Designing a minibinder against a YbgC/YbaW family acyl-CoA thioester hydrolase

A histidine on one of this target's helices sits where both the strand and a helix of the starting binder reach the surface. The target is a YbgC/YbaW family acyl-CoA thioester hydrolase from Eubacteriales, possibly one domain of it, and the minibinder has 66 residues. All structures here are modeled, so every effect on binding is a prediction, not a measurement.

Target sequence: MELKAYLHKVQYYETDQMGIVHHSNYIRWFEEARVDYMEQIGADYSIMEQEGYISPVVSINCNYKTVTKFGEYVYIITKLEHFSNAKFSIVYTIVDAATEQVKAIGESKHCFINKDGKIISLKKENKKYFELFSDSIGKETKILLDE

Starting binder: QNWSVSLYVEFDEDDTLQDDLDKFVKEGEKFLEEREDDPNYPQMEQVAKVIVEMVKDLVEIYEENQ

Co-folded model of the target and the binder:
């Protein structure tokens, strides 16, 4: 019912000699969070791919606010912003796990294609996935702390 | 640091995956050419290259699973 924000522990190999995360890794964190989001709504990316449904990136945007350092944790707060027919968009907010300071904000847009690379409509091709995405429009993940 | 990277490619239903990959590469090159004097250019270059590599990796995985 409640979607959980993706938690990422900064790895040493993601950082430069000063311990600052290479900014390109934020894009990789978006991907991790998106895959996790899809799993939580029942539309696991790897299962969909095995079934012949691929959702490549058609647009990506990232706005960088503050640097991230080795030893820090971040949450990637993720929302399915739009879904219709053969396309969807995801919005991301990366925050420091301890302070919730915003590190970056981004958006990615995707389309569904089949194994031949042709754009497909989930409404037409797979009612189950169409309903899973449709039911998830506007749902944002939350930082859920243990009690 | 208030800077951004934004890459966009319109997928055409008549395109192959390689055609759409080529569009991403050209969009990345154009983005960087327009911003050569930006103080954040080294970081922008790093990010744009990863976005392009992410698309390339997806295409390679798809082709290997045929």
């Amino acid at each position: 019912m409640e979607l959980k924000a993706y938690l990422h522990k900064v790895q040493y190999y993601e950082t430069d000699q000063m311990g600052i995360v290479h900014h390109s890794n934020y894009i990789r964190w978006f991907e991790e969070a998106r895959v996790d989001y899809m799993e939580q709504i029942g539309a696991d990316y790897s299962i969909m791919e095995q079934e012949g449904y691929i959702s490549p990136v058609v647009s990506i945007n990232c706005n960088y606010k503050t640097v991230t350092k080795f030893g820090e944790y971040v949450y990637i707060i993720t929302k399915l912003e739009h879904f219709s027919n053969a396309k969807f968009s995801i919005v991301y907010t990366i925050v420091d796990a301890a302070t919730e300071q915003v590190k970056a904000i981004g958006e990615s847009k995707h389309c569904f294609i089949n194994k031949d690379g042709k754009i497909i409509s989930l409404k037409k091709e797979n009612k189950k996935y169409f309903e899973l995405f449709s039911d998830s429009i506007g749902k944002e993940t939350k930082i859920l702390l243990d009690e | 640091q208030n800077w951004s990277v934004s890459l966009y490619v319109e997928f055409d239903e008549d395109d192959t995956l390689q055609d759409d990959l080529d569009k991403f590469v050209k969009e990345g090159e154009k983005f960087l050419e327009e911003r050569e004097d930006d103080p954040n250019y080294p970081q922008m270059e790093q990010v744009a290259k990863v976005i392009v590599e992410m698309v390339k990796d997806l295409v390679e995985i798809y082709e290997e699973n045929q």

That histidine is H23, touched by the binder's Q1, W3 and V47. The binder's W3, V5, L7 and V9 pair backbone to backbone with the target's Y64, C62, I60 and V58. Its second helix runs from the target's H23 and I27 across to I54, P56 and the loop around K115. Edits always refer to the binder, and each variant is compared with the parent, the best design up to that point.

Our model suggests that E10W with V50I and L58V hinders recognition of the target. In the parent, binder V50 rests on the target's S24 and R28, L58 on I54 and P56, and E10 has no stable partner. A shorter side chain at 58 may give up nonpolar contact, but the variant has no reliable pose to check. The starting design stays the parent.

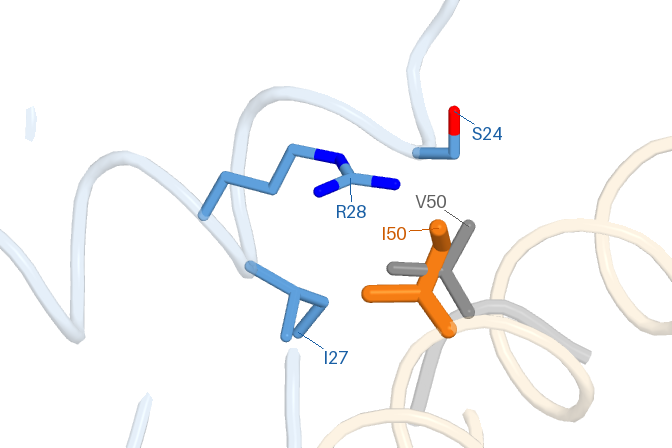
V50I beside target S24, I27 and R28, with the old side chain in gray, the new one in orange and target residues in blue. Each close-up shows one of several predicted models, with close polar atoms joined by dashes; the text goes by what most predictions agree on, which may be fewer bonds.

Consider N2E with F24V, which tends to worsen predicted binding. Binder N2 only grazes the target's Y64 and K65, while F24, in the first helix, covers V57 and V58. Valine may be too short to do the same, though the model cannot place this variant with confidence.

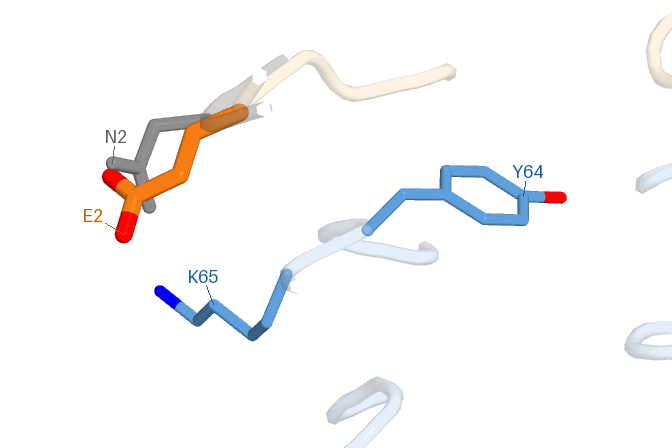
N2E near target Y64 and K65.

For the W3M, S6Y and V47Q variant, we'd expect binding to be weaker than the parent's. Binder W3 and V47 both lean on the target's H23 and Y64, V47 also meets I27, and S6 lies against N61. No dependable pose emerges. Removing an aromatic ring and adding a polar amide at the same patch could plausibly loosen it.

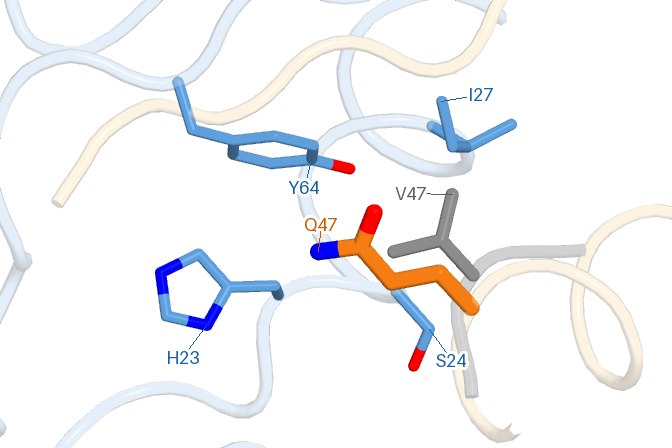
V47Q overlaid on the parent's pose, with target H23, S24, I27 and Y64.

In terms of predicted binding, S4L with L17Y and I51L is a step backward. The parent's S4 touches target N63, its L17 meets I113 and G117, and its I51 sits on I27 and I60. All these side chains change size or shape, and with the docking uncertain, none can be singled out.

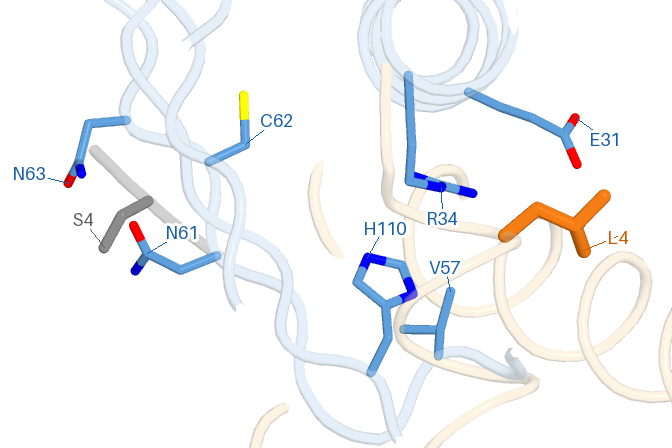
S4L overlaid on the parent's pose, with target residues including N61, C62 and N63.

The modeled grip of the S4L and E10D variant on the target loosens, again without a trustworthy pose. Binder E10 has no lasting contact to lose, which casts some suspicion on leucine at 4, beside target N63. Still, shortening the acid could affect the binder's own loop.

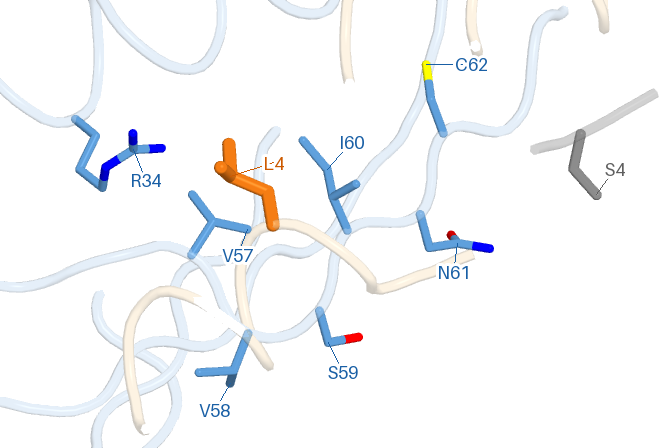
S4L overlaid on the parent's pose, with target R34 and V57 through C62.

Our model suggests that Y8E with Q46E greatly enhances recognition of the target. On the binder's strand, E8 keeps the tyrosine's contact with target S59 and adds a salt bridge to K109. In the second helix, Q46 only skims the target, whereas E46 lies against H22 and S24 and hydrogen bonds to H22. Both acids find suitable polar partners, so either or both may explain the gain. This variant becomes the parent.

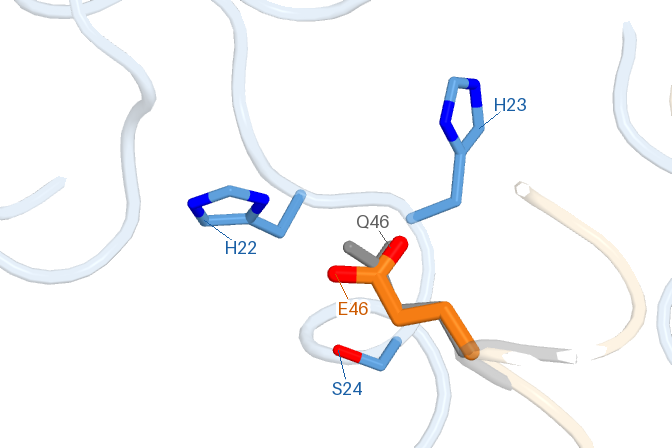
Q46E beside target H22, H23 and S24.

Consider E13I with F24Y, which tends to worsen predicted binding sharply. Binder E13 is a loop residue just brushing target K118 and I119, and F24Y adds a hydroxyl to the ring over V57 and V58. Losing an exposed charge or burying a hydroxyl could be costly, but there is no convincing pose to decide between them.

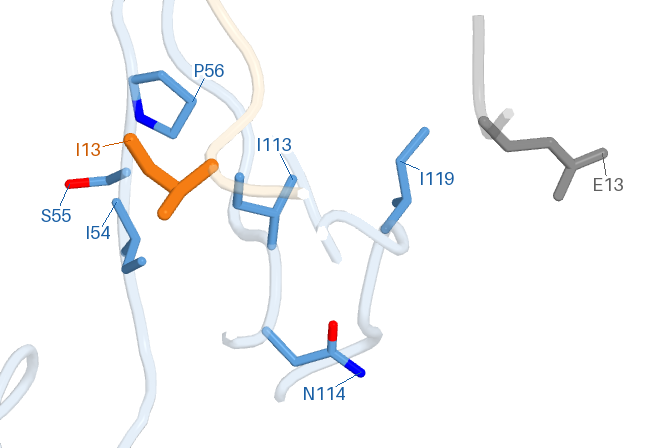
E13I overlaid on the parent's pose, with target residues including P56, I113 and I119.

For the S4G and F24W variant, we'd expect binding to be much weaker than the parent's. The binder shifts, position 4 leaves target N63, and position 24 leaves V57 and V58. Binder Q1 also loses its hydrogen bonds to H23 and K65. Glycine tends to destabilize strands, which might contribute, although the larger ring arrives at the same time.

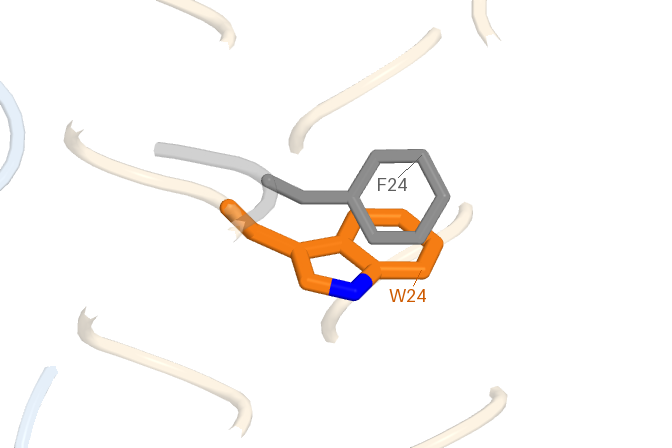
F24W with the parent laid onto the new pose and no target residue close enough to draw.

In terms of predicted binding, V9F with I51K and M54R is a long step backward. Binder V9 pairs with and rests on target V58, while I51 and M54 cover I27, with I51 also reaching I60. No credible pose is found. Positive charges probably suit this greasy patch poorly, even with the target's E31 nearby.

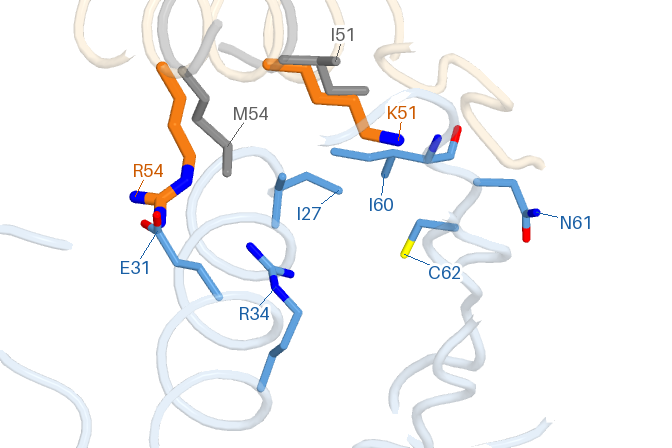
M54R and I51K overlaid on the parent's pose, with target residues including I27, E31 and I60.

The modeled grip of the E46K, L58I and Y62I variant loosens considerably. Binder K46 loses the hydrogen bond to target H22, while I58 still meets P56. At the helix's far end, I62 touches I113 but gives up the tyrosine's contact with I54 and its hydrogen bonds to the K115 and D116 backbone. The salt bridge from binder E8 goes too, so the cost may be spread widely.

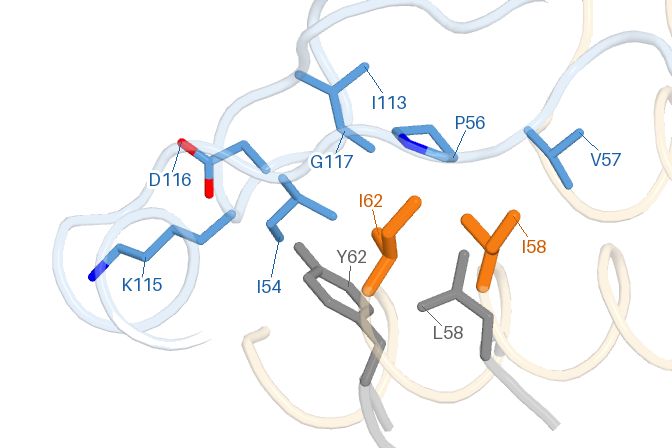
Y62I and L58I, with target residues including I54, P56, I113, K115 and D116.

Our model suggests that L7F with E8K and Y62M severely hinders recognition of the target. Binder F7 keeps the backbone pairing with target I60. K8 still touches S59, but a positive charge replaces the partner of K109. M62 settles on I113 and has no hydroxyl to offer the K115 loop. Both polar losses are plausible causes.

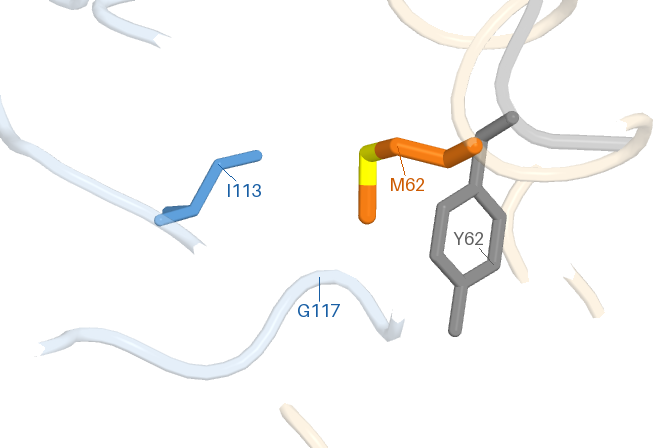
Y62M with the parent laid onto the new pose, near target I113 and G117.

Consider V50F with L58F, which tends to improve predicted binding. Binder F50 keeps the valine's contacts with target S24 and R28 and extends to I27. F58 covers I54 as well as P56, where the parent's leucine reaches only P56. The larger rings seem to fill spare room along the second helix, while binder E46 moves its hydrogen bonding from H22 to S24. Both edits go into the new parent.

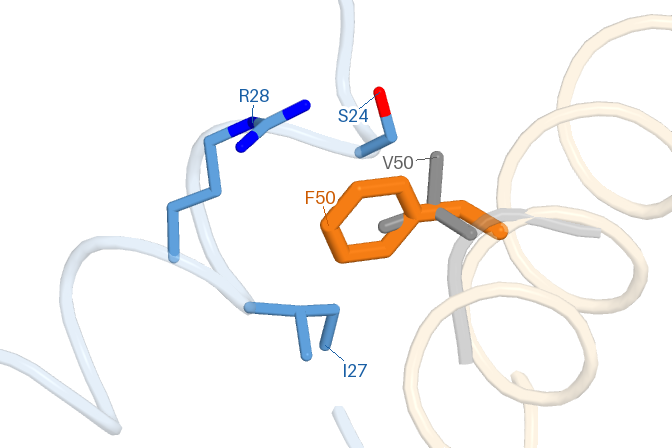
V50F against target S24, I27 and R28.

For the L17P, D20L and E36K variant, we'd expect binding to be stronger than the parent's. In the first helix, binder P17 gives up the leucine's contacts with target P56 and I113 and touches G117. L20 takes over P56, where D20 only skirted V57 and V58. K36, like E36, stays clear of the target. Replacing an acid with leucine beside a nonpolar surface is an appealing explanation, though untested alone. This is now the parent.

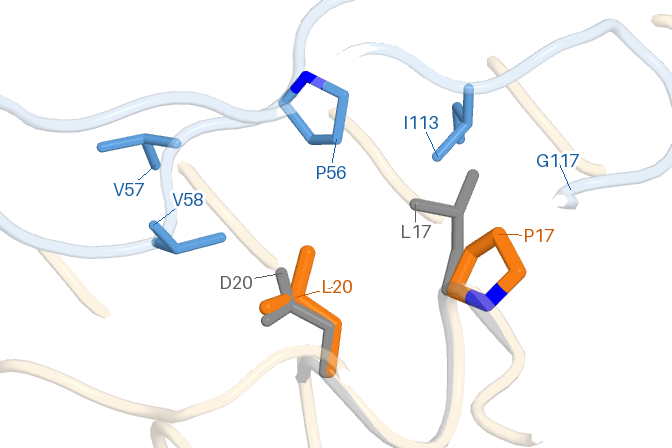
L17P and D20L, with target P56, V57, V58, I113 and G117.

In terms of predicted binding, L7Y with P17I and Y62S is a major step backward. Binder Y7 keeps its pairing with target I60 and adds a backbone hydrogen bond to S59, and I17 gains I113. However, S62 hardly reaches K115, whereas the tyrosine lies on I54 and hydrogen bonds to the K115 and G117 backbone. Binder Q1 also slips off K65 and V67. Every replacement of Y62 has now come in a much poorer variant, always alongside other edits.

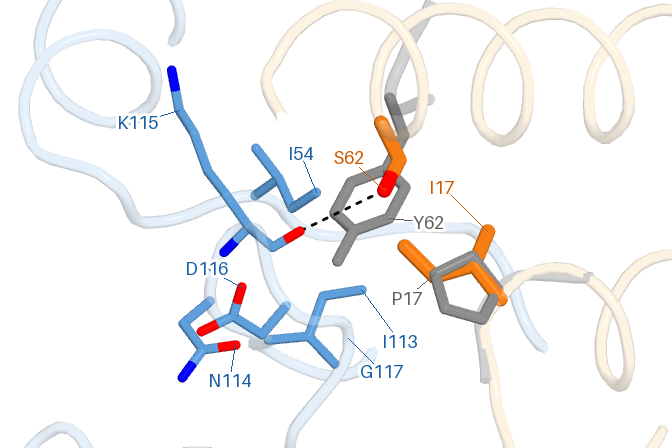
Y62S and P17I, with target I54 and I113 through G117.

The modeled grip of the D12N and E46V variant neither tightens nor loosens appreciably. Binder position 12 only brushes target I119 either way. V46 loses the glutamate's hydrogen bonds to H23 and S24, so those bonds appear dispensable in this parent, which we keep.

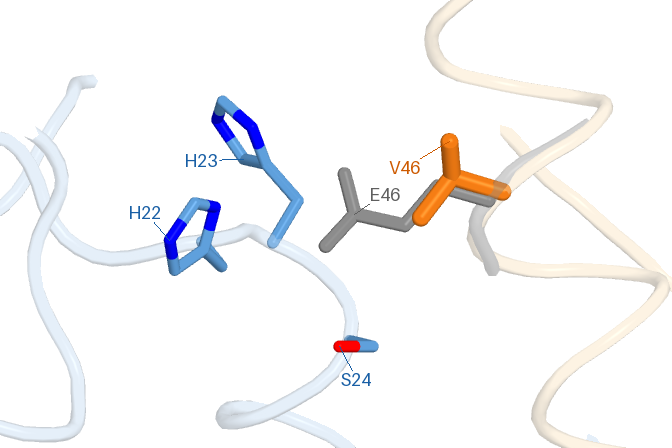
E46V beside target H22, H23 and S24.

Our model suggests that S6A with V9E strongly hinders recognition of the target. Binder S6 lies against target N61, and V9 sits on V58 at the end of the paired strand. A charge against that valine seems the likelier problem, but the variant's placement is too uncertain to confirm it.

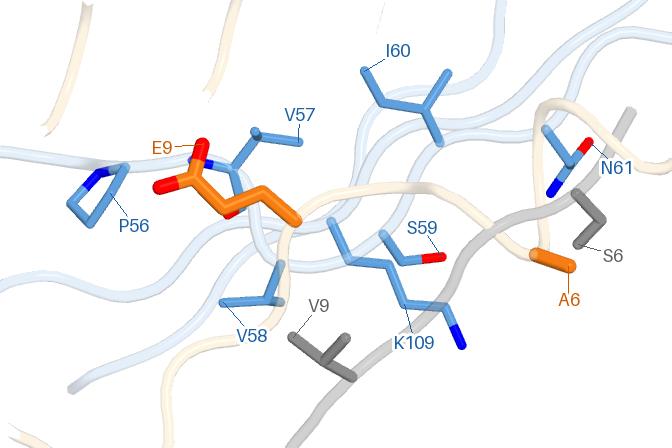
V9E and S6A overlaid on the parent's pose, with target P56 through N61 and K109.

Consider F11M with F24W, which tends to leave predicted binding about where it is. Binder M11 covers target C111, I113 and I119 just as phenylalanine does. W24 stays on V57 and V58, adding contact with S59 and a hydrogen bond to the V57 backbone, for no net gain. Tryptophan can therefore fit, and its earlier showing may reflect S4G or the different parent. Neither edit is kept.

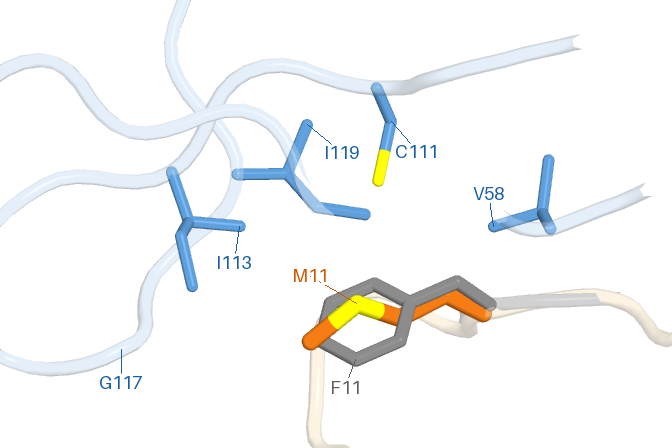
F11M among target V58, C111, I113, G117 and I119.

For the L7K and E46R variant, we'd expect binding to be weaker than the parent's. Binder K7 preserves the pairing with target I60, but R46 loses the hydrogen bonds to H23 and S24, and binder V47 comes off I27. Since valine loses those bonds without evident cost, arginine's charge or bulk, or the lysine at 7, is a better suspect.

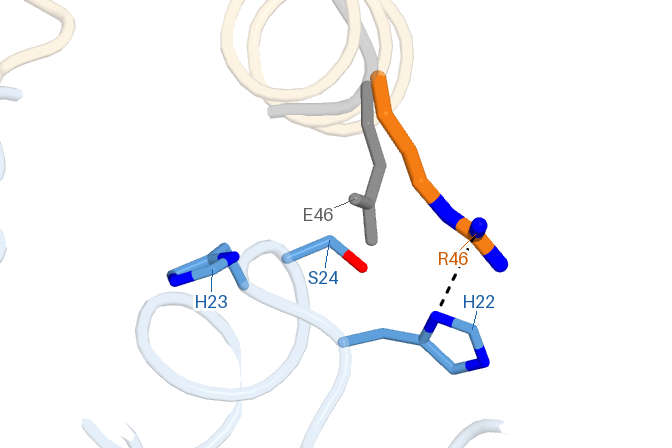
E46R beside target H22, H23 and S24.

In terms of predicted binding, S4M with E13T is neither a gain nor a loss. Binder M4 touches target N63 as serine does, and T13 remains at the fringe near I119. Position 4 can evidently take a longer side chain, so size alone would not explain the S4L results. The parent stands.

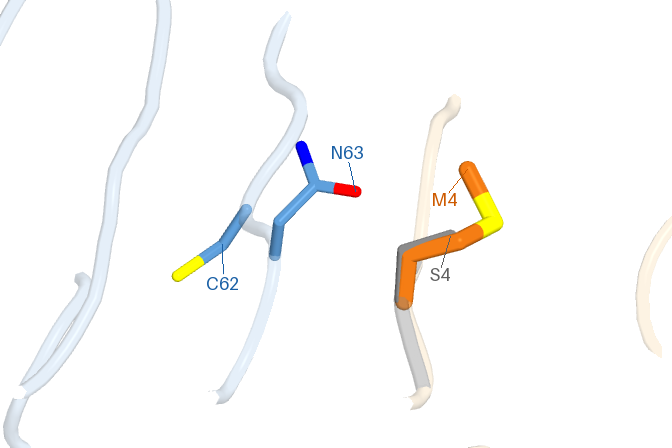
S4M beside target C62 and N63.

The best design overall carries Y8E, L17P, D20L, E36K, Q46E, V50F and L58F. It has a confidently modeled interface and is predicted to bind far better than the starting design.

Final binder: QNWSVSLEVEFDEDDTPQDLLDKFVKEGEKFLEERKDDPNYPQMEEVAKFIVEMVKDFVEIYEENQ

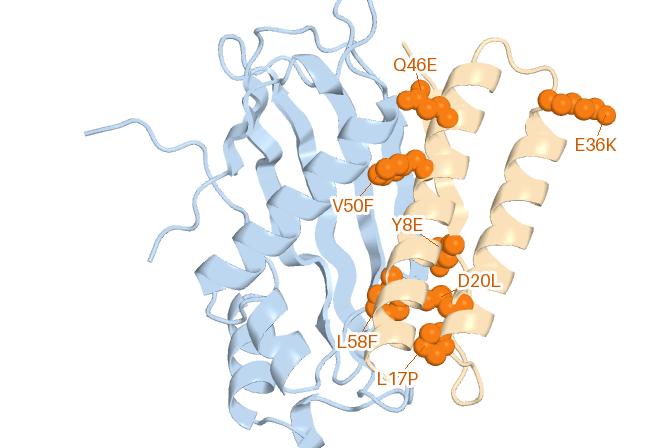
The final complex, with the target in pale blue, the binder in pale orange and side chains that differ from the start as orange spheres.

So what does this target want? The predictions favor a binder strand paired along the target's V58 to Y64, with tryptophan at binder position 3 against H23 and Y64, an acid at 8 facing K109, and valine at 9 on V58. Along the second helix they favor nonpolar residues at 47, 51 and 54 over target I27, phenylalanines at 50 and 58, and a tyrosine at 62 that both covers I54 and hydrogen bonds to the K115 loop's backbone.

Elsewhere, the models favor leucine at binder position 20 on target P56, phenylalanine or tryptophan at 24 over V57 and V58, and phenylalanine or methionine at 11 near I113. Position 46 accepts glutamate or valine.

They disfavor positive charge at binder positions 8 and 46, charged or polar replacements at 9, 47, 51 and 54, glycine or leucine at 4, and loss of Y62. Every variant combines edits, so these preferences for individual positions remain inferences.